Engineer: The target is an ESAT-6-like protein from Actinomycetes: MAGMIGLDVEQVNALGDKLNHGAQEIKELVQKLNAALNGVQWKGTDGDKFRDEWHHQHVTQLNKVADALQHAGQTAKKNAQNQQQTSSAL

The starting antibody Fv, with heavy (HC) and light (LC) chains each numbered sequentially, is: VH: QVQLVQSGAEVKKPGASVKVSCKASGYTFTANAINWVRQAPGQGLEWMGWINPSNGVTDYAQKVQGRVTMTADTSTSTAYMDLRSLRSDDTAVYYCARSRYRSNSIVRDVWGQGTTVTVSS VL: DIVMTQTPLSLSVTPGQPASISCKSSQSLQNILGITLLYWYLQKPGQPPQLLIYEVSNRFSGVPDRFSGSGSGTDFTLKISRVEAEDVGIYYCMQWRQEPVTFGQGTKVEIK

Co-folded model of the target and the binder:
């Protein structure tokens, strides 16, 4: 009984960890791209427009994706915790 | 001399539509997003959405999704906010504001003077 | 939605005395780039809002140094070291960490 329930809990926890890692990978990618953009001397209207669209649109959307992955990871880990507590009470 | 000049006050009945204009001058209109923010009498500020004038991309607050359309005319450097199916709780001052990237931040550094929209029976 | 809660909602100040306004957010305002997207605006009577402070503590161009912002996480403060008559109006905190952009309820500052 405990071994079967423990295996399911471990797999769900591992999924949660992978989702959280995915969120972190997106964060690191966005930070790398932002640093590359900041290192470019791109003057004038086209550069201003690109930086505005990057920060206003693209960073915002990538942040939403990272938040969603982090939320999914937290949900998975909470479900594993609840499942473990229920099994232990039996 | 960066300016946003809005259209004049409007009085509407419930169920009608209103289209507020926001004419930009003193900068490259397509370089920055235009936000719309409203303020009901005696109340705080409520963000409604933004438009990127260069490509027409918009994002609307969920509360007004389906009733609002934001557009931009690059030939006249004018942004528009069209709010349909008006209700009495749409009575507010409507502001446009330029969003600009500065020092690793988007700031709303220039605001229009506001347009009063009154919705009454 | 991120809820922004300001205290106090009204503040009556003797000229030359300090004022302090608190703003609390329902979640962290730090974005994916590590930037805390908390802003302060002043709306003087009959005027549109004007930007005072961006990213917690940076004074916008032309803002007097008697205004300062501080805070981290979910707790933020705007301070006016010596309130002047021209500082009368409603102060709003605002977050753009995520859409919808949300404002605090406002703090009315007046001279007594």
């Amino acid at each position: 009984m405990a071994g079967m329930i423990g295996l399911d809990v471990e797999q769900v926890n591992a999924l949660g960890d992978k989702l959280n890692h995915g969120a972190q990978e997106i964060k690191e990618l966005v930070q790398k791209l932002n640093a590359a953009l900041n290192g470019v001397q791109w003057k004038g209207t086209d550069g201003d427009k690109f930086r505005d669209e990057w920060h206003h649109q693209h960073v915002t959307q990538l942040n939403k994706v990272a938040d969603a992955l982090q939320h999914a990871g937290q949900t998975a880990k909470k479900n594993a915790q609840n499942q473990q507590q229920t099994s232990s009470a039996l | 001399q960066v300016q946003l000049v809005q259209s004049g006050a409007e009085v509407k009945k419930p169920g009608a539509s209103v289209k507020v204009s926001c004419k930009a001058s003193g900068y490259t209109f397509t370089a920055n997003a235009i936000n719309w923010v409203r303020q009901a009498p005696g109340q705080g500020l409520e963000w409604m959405g933004w438009i990127n004038p260069s490509n027409g991309v918009t994002d609307y607050a969920q509360k007004v999704q389906g009733r609002v359309t934001m557009t931009a005319d690059t030939s006249t450097s004018t942004a528009y906010m069209d709010l349909r199916s008006l209700r009495s709780d749409d009575t507010a001052v409507y502001y446009c504001a330029r969003s600009r990237y500065r020092s690793n931040s988007i700031v709303r550094d220039v605001w229009g003077q506001g347009t009063t929209v009154t919705v009454s029976s | 939605d991120i809820v922004m809660t300001q205290t106090p909602l009204s503040l009556s100040v003797t000229p030359g005395q300090p004022a302090s306004i608190s703003c609390k957010s329902s979640q962290s305002l730090q974005n994916i780039l590590g930037i805390t997207l908390l802003y302060w605006y002043l709306q003087k009577p009959g005027q549109p809002p004007q930007l005072l402070i961006y990213e917690v503590s940076n004074r916008f161009s032309g803002v007097p140094d008697r205004f300062s912002g501080s805070g981290s996480g979910t707790d933020f403060t705007l301070k006016i070291s010596r309130v002047e008559a021209e500082d009368v109006g409603i102060y709003y905190c605002m977050q753009w960490r995520q859409e919808p952009v949300t404002f605090g309820q406002g703090t009315k500052v007046e001279i007594k």

Analyst: All structures and binding effects here are model predictions, not measurements.

Engineer: The first trial pairs HC R100Y with HC Y101M. The arginine grazes target D52, while the tyrosine rests against target R51 and H55, hydrogen-bonding to the latter. What happens?

Analyst: Predicted binding is far weaker, so the start remains the incumbent. No reliable pose emerges. Losing the ring at HC 101 may matter, but either replacement could be responsible.

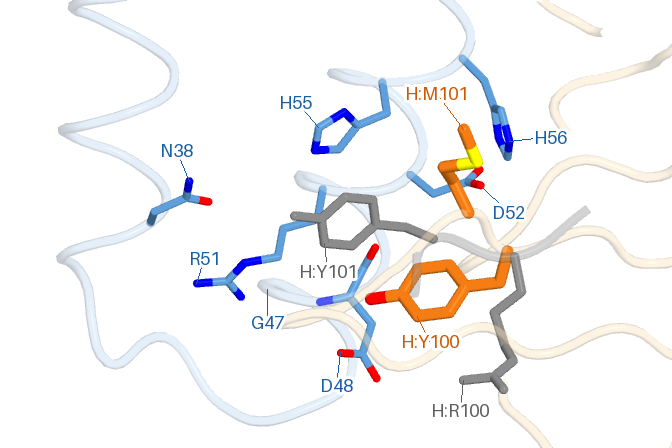
HC R100Y and Y101M near target R51, D52 and H55, with old side chains gray, new ones orange and target residues blue. The close-ups each come from a single predicted structure, whose polar contacts are dashed; some don't hold up in repeat predictions, and the text doesn't count them.

Engineer: What about HC W50S, where tryptophan lies against target H56 and Q57?

Analyst: It underperforms badly in silico and is dropped. The binding geometry is uncertain, but serine is probably too small to cover those residues.

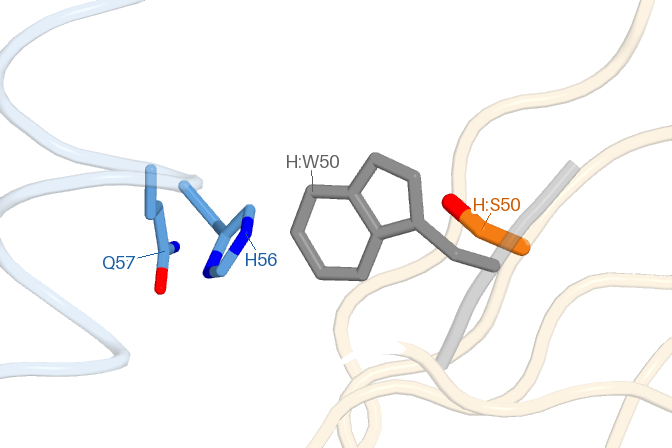
HC W50S with target H56 and Q57.

Engineer: HC A33 also touches target H56. How does HC A33K fare?

Analyst: It is expected to reduce affinity, so alanine stays. No dependable pose is found; a long, charged lysine may not fit here.

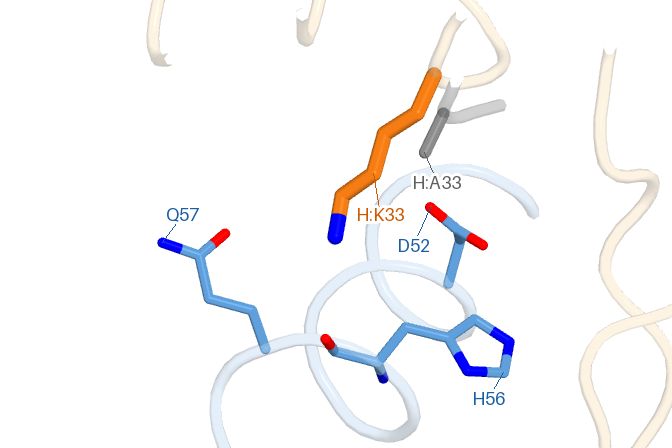
HC A33K with target D52, H56 and Q57.

Engineer: And HC N32H, in CDR-H1, where asparagine only brushes target D52?

Analyst: The predicted effect is positive, making this the incumbent. Histidine hydrogen-bonds to target D52, perhaps because it reaches farther. Elsewhere, HC S54 gains contact with target K49, and HC I106 with target D52.

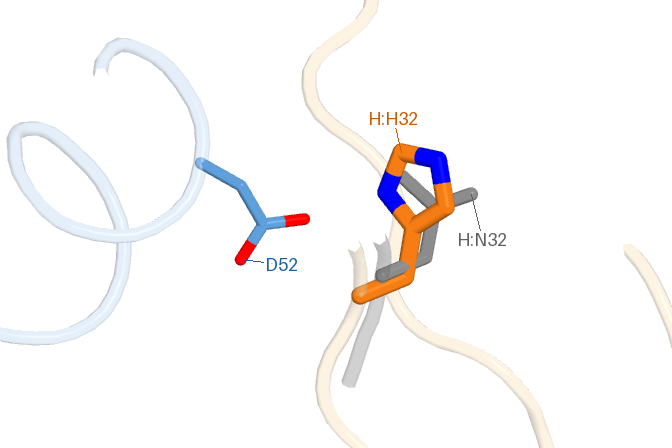
HC N32H with target D52.

Engineer: HC W50G and HC Y101R replace the ring against target H56 and Q57 and the ring against target R51 and H55. What follows?

Analyst: Predicted binding is much weaker, and the incumbent stands. The model cannot place the antibody reliably. Lost aromatic packing is a plausible cause, though neither replacement is tested alone.

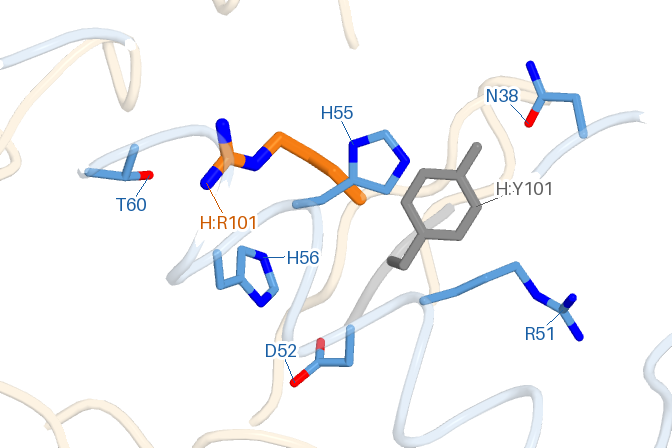
HC Y101R with target R51, D52 and H55.

Engineer: LC L33, in CDR-L1, nestles among target V30, Q31, N34 and V59. What does LC L33V do?

Analyst: The predicted effect is strongly negative, so leucine stays. There is no trustworthy pose, but the shorter valine may fail to span this patch.

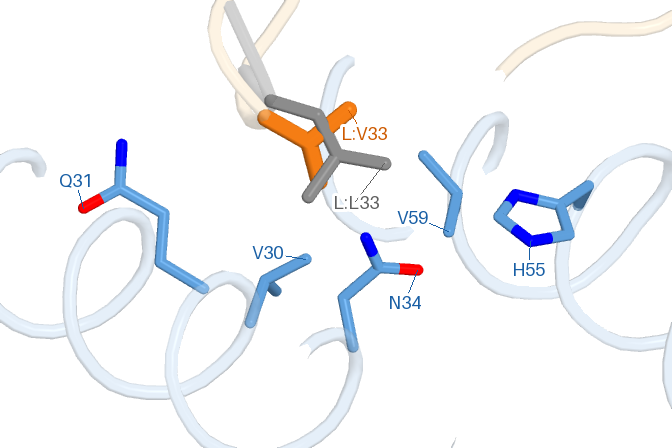
LC L33V with target V30, Q31, N34 and V59.

Engineer: What about HC A33S, at the alanine touching target H56?

Analyst: It outperforms the incumbent in silico and is carried forward with HC N32H. Serine keeps that contact and hydrogen-bonds to target D52 through both side chain and backbone. A small polar group seems to suit a site where lysine does not. LC I32 and LC E99 gain packing against target L62 and T60, respectively, while HC N52 and S54 lose hydrogen bonds.

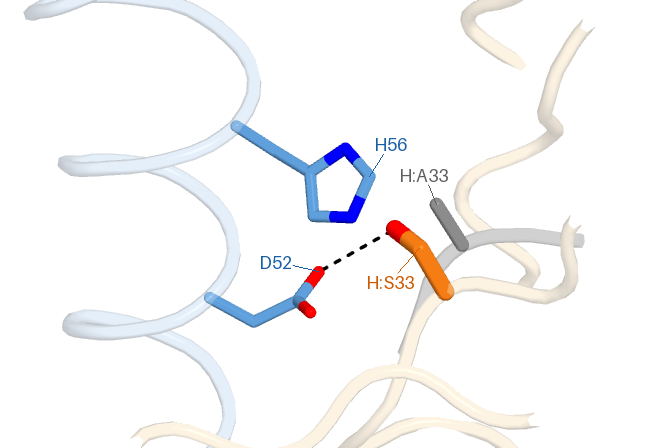
HC A33S with target D52 and H56.

Engineer: HC N55 skims target E53 and Q57. How does HC N55L compare?

Analyst: Predicted binding is weaker, and it is dropped. Leucine stays just as peripheral, and HC A31 and S54 gain interactions with target K49, so the contacts do not explain the decline.

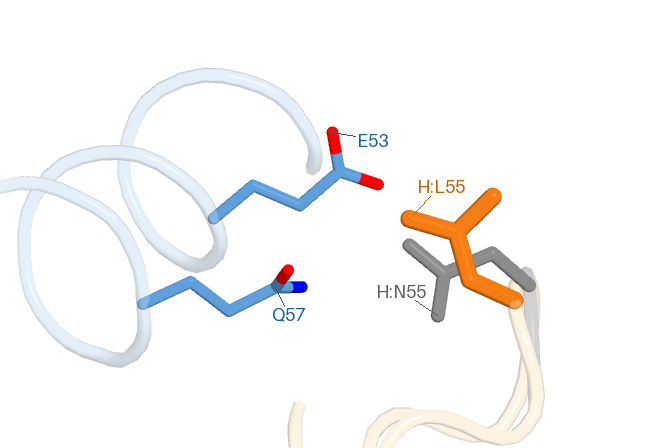
HC N55L with target E53 and Q57.

Engineer: LC R97, in CDR-L3, forms a salt bridge with target D67. What does LC R97K bring?

Analyst: It is expected to reduce affinity sharply, so arginine stays. Lysine also bridges to target D67, leaving the loss unexplained; positive charge alone appears insufficient.

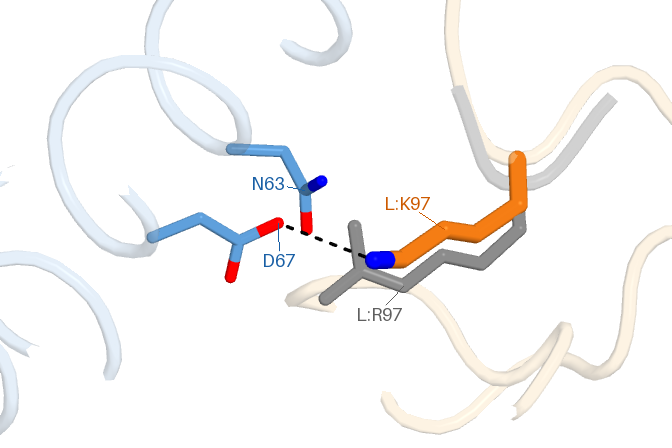
LC R97K with target N63 and D67.

Engineer: Next come LC G34D and LC W96S. The glycine hardly reaches target Q31, and the tryptophan leans on target H56. The result?

Analyst: The pair is expected to enhance affinity, and both join the incumbent. Aspartate forms a salt bridge with target K27 and a hydrogen bond with target Q31; serine makes no lasting contact. HC D59 loses its bridge to target K64, and LC I32 its contact with target L62. The new polar interactions may outweigh these losses, but neither replacement can be credited alone.

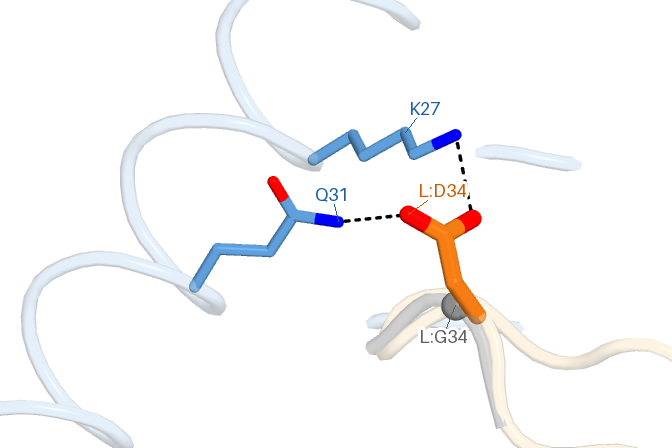
LC G34D with target K27 and Q31.

Engineer: And HC N104K, in CDR-H3, where asparagine grazes target H55?

Analyst: Predicted binding is essentially unchanged, so the incumbent holds. Lysine also only grazes that histidine, suggesting this side chain contributes little.

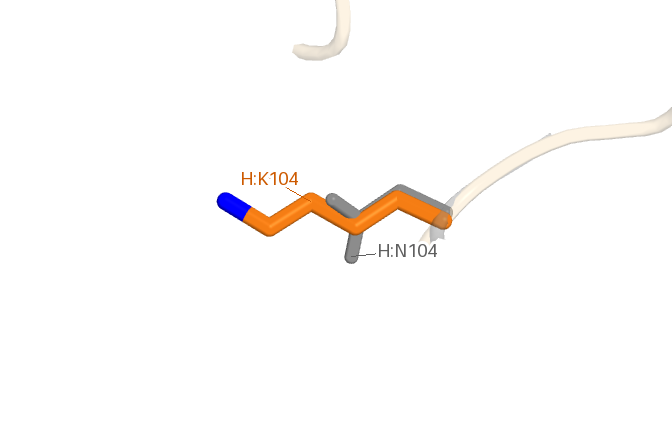
HC N104K, with no target residue near enough to draw.

Engineer: HC N52W comes with LC R97Y. The asparagine lightly touches target D52, E53 and Q57, and the arginine pairs with target D67. How do they fare?

Analyst: They underperform in silico and are not kept. Tryptophan packs against target D52 and E53; tyrosine contacts target N63 and hydrogen-bonds to it and D67. HC H32 and Y101 gain bonds to target D52, but HC S33 loses its hold on target D52 and H56. That disruption or the missing salt bridge could be responsible.

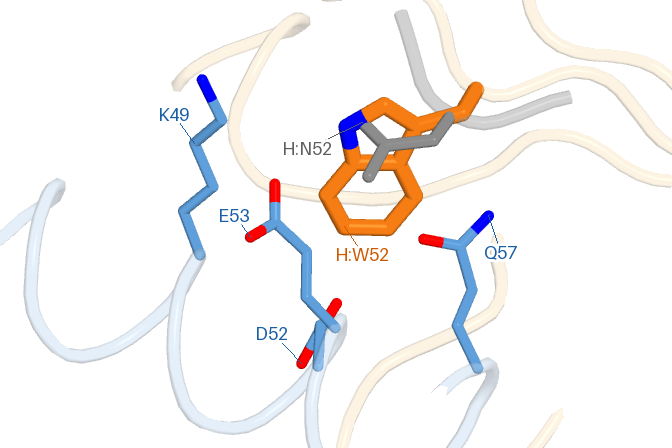
HC N52W with target D52, E53 and Q57.

Engineer: What of HC I106T with LC I32Y? HC I106 sits against target H55 and H56. LC I32 contacts target I26, K27, V30 and N63, with backbone hydrogen bonds to target Q31 and N63.

Analyst: Predicted binding is far weaker, so both isoleucines stay. No credible pose results. Threonine may offer too little nonpolar surface, tyrosine may be too bulky, or both.

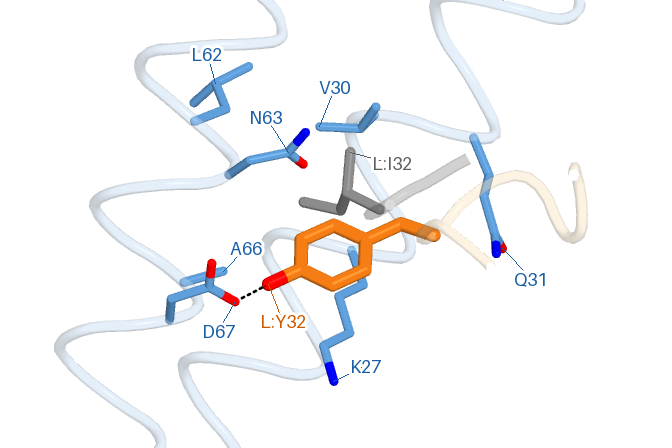
LC I32Y with target K27, V30, Q31 and N63.

Engineer: How about LC R97N, again at the arginine paired with target D67?

Analyst: The predicted effect is negative, and arginine is retained. Asparagine hydrogen-bonds to target N63 through side chain and backbone, but the salt bridge is gone. That may contribute, although lysine keeps the bridge and fares worse, hinting that arginine's shape matters too.

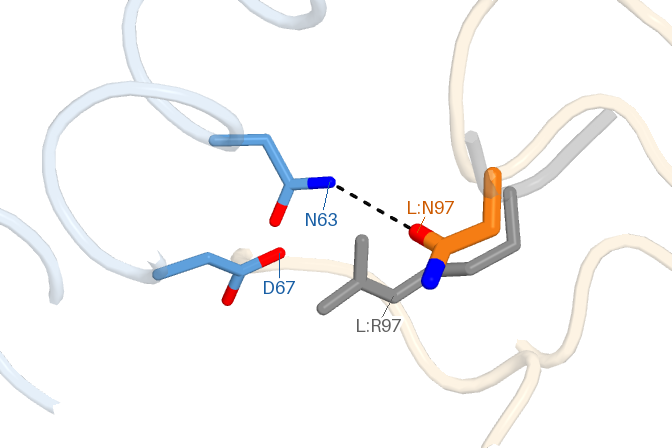
LC R97N with target N63 and D67.

Engineer: And HC I106L, at the isoleucine against target H55 and H56?

Analyst: The predicted effect is about neutral, so isoleucine stays. Leucine covers the same histidines, while HC H32 gains contact with target D48 and HC S99 with target H56. Either aliphatic shape seems to fit.

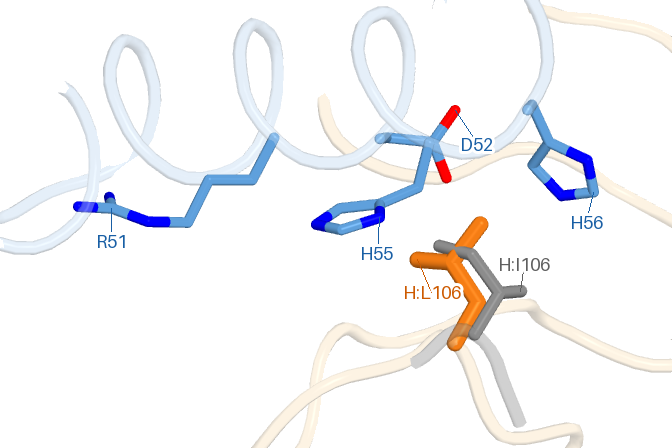
HC I106L with target H55 and H56.

Engineer: HC W50Y accompanies LC I32L. The tryptophan covers target H56 and Q57; the isoleucine meets target I26, K27, V30 and N63. What happens?

Analyst: The pair roughly matches the incumbent in silico and is not adopted. Tyrosine preserves the packing and hydrogen-bonds to the backbone of target H56. Leucine keeps the backbone bonds and trades target I26 for L62 and A66. Similar chemistry appears tolerated, though opposing effects could cancel.

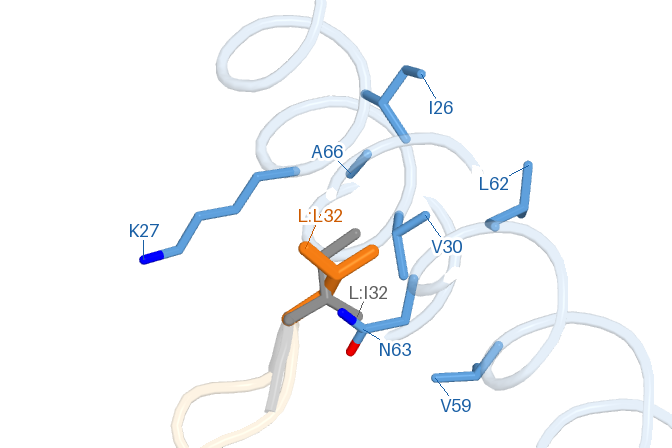
LC I32L with target I26, K27, V30, L62, N63 and A66.

Engineer: What about HC T28N with LC I32Y? The threonine touches target T45, and the isoleucine occupies that same patch around target V30.

Analyst: They underperform by a wide margin in silico, and the incumbent stands. Asparagine keeps the contact with target T45 and adds a hydrogen bond, and HC D59 regains its bridge to target K64. Tyrosine, however, loses target I26, V30 and the backbone bond to N63. LC L33 also loses target V59, and LC D34 its bonds to target K27 and Q31. The ring may displace CDR-L1, which fits both trials containing it, though neither isolates it.

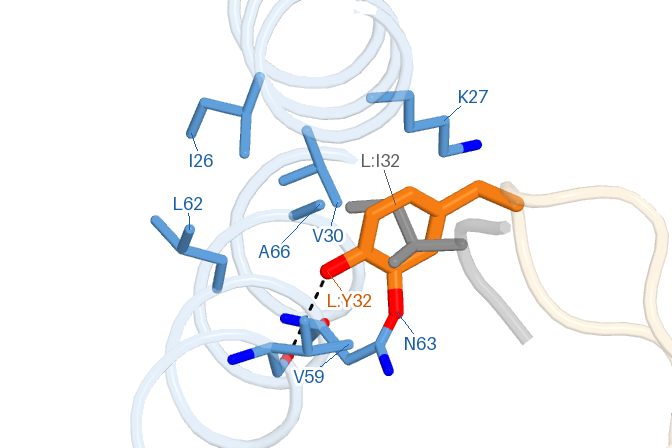
LC I32Y with target I26, K27, V30 and N63.

Engineer: Which design is best overall?

Analyst: The one carrying HC N32H, HC A33S, LC G34D and LC W96S. Its predicted binding is far stronger than the start's, with moderate confidence in the modelled interface: VH: QVQLVQSGAEVKKPGASVKVSCKASGYTFTAHSINWVRQAPGQGLEWMGWINPSNGVTDYAQKVQGRVTMTADTSTSTAYMDLRSLRSDDTAVYYCARSRYRSNSIVRDVWGQGTTVTVSS VL: DIVMTQTPLSLSVTPGQPASISCKSSQSLQNILDITLLYWYLQKPGQPPQLLIYEVSNRFSGVPDRFSGSGSGTDFTLKISRVEAEDVGIYYCMQSRQEPVTFGQGTKVEIK

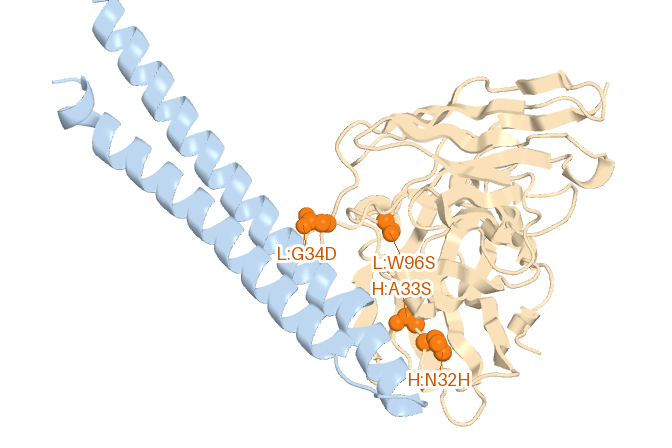
The final complex, target pale blue and binder pale orange, with side chains that differ from the start as orange spheres.

Engineer: What does this target want from a binder?

Analyst: The predictions favor covering the target helix from R51 to Q57 with aromatic rings at HC 50 and 101 and isoleucine or leucine at HC 106. Around target V30, they favor leucine at LC 33 and isoleucine, or possibly leucine, at LC 32.

They also favor polar partners beside that packing: histidine at HC 32 and serine at HC 33 near target D52, arginine at LC 97 for target D67, and aspartate at LC 34 for target K27 and Q31, the last seen only alongside LC S96.

They argue against stripping away the HC 50 and 101 rings, shortening LC L33, or trading LC R97 even for lysine. Lysine at HC 33, leucine at HC 55 and probably tyrosine at LC 32 are also disfavored.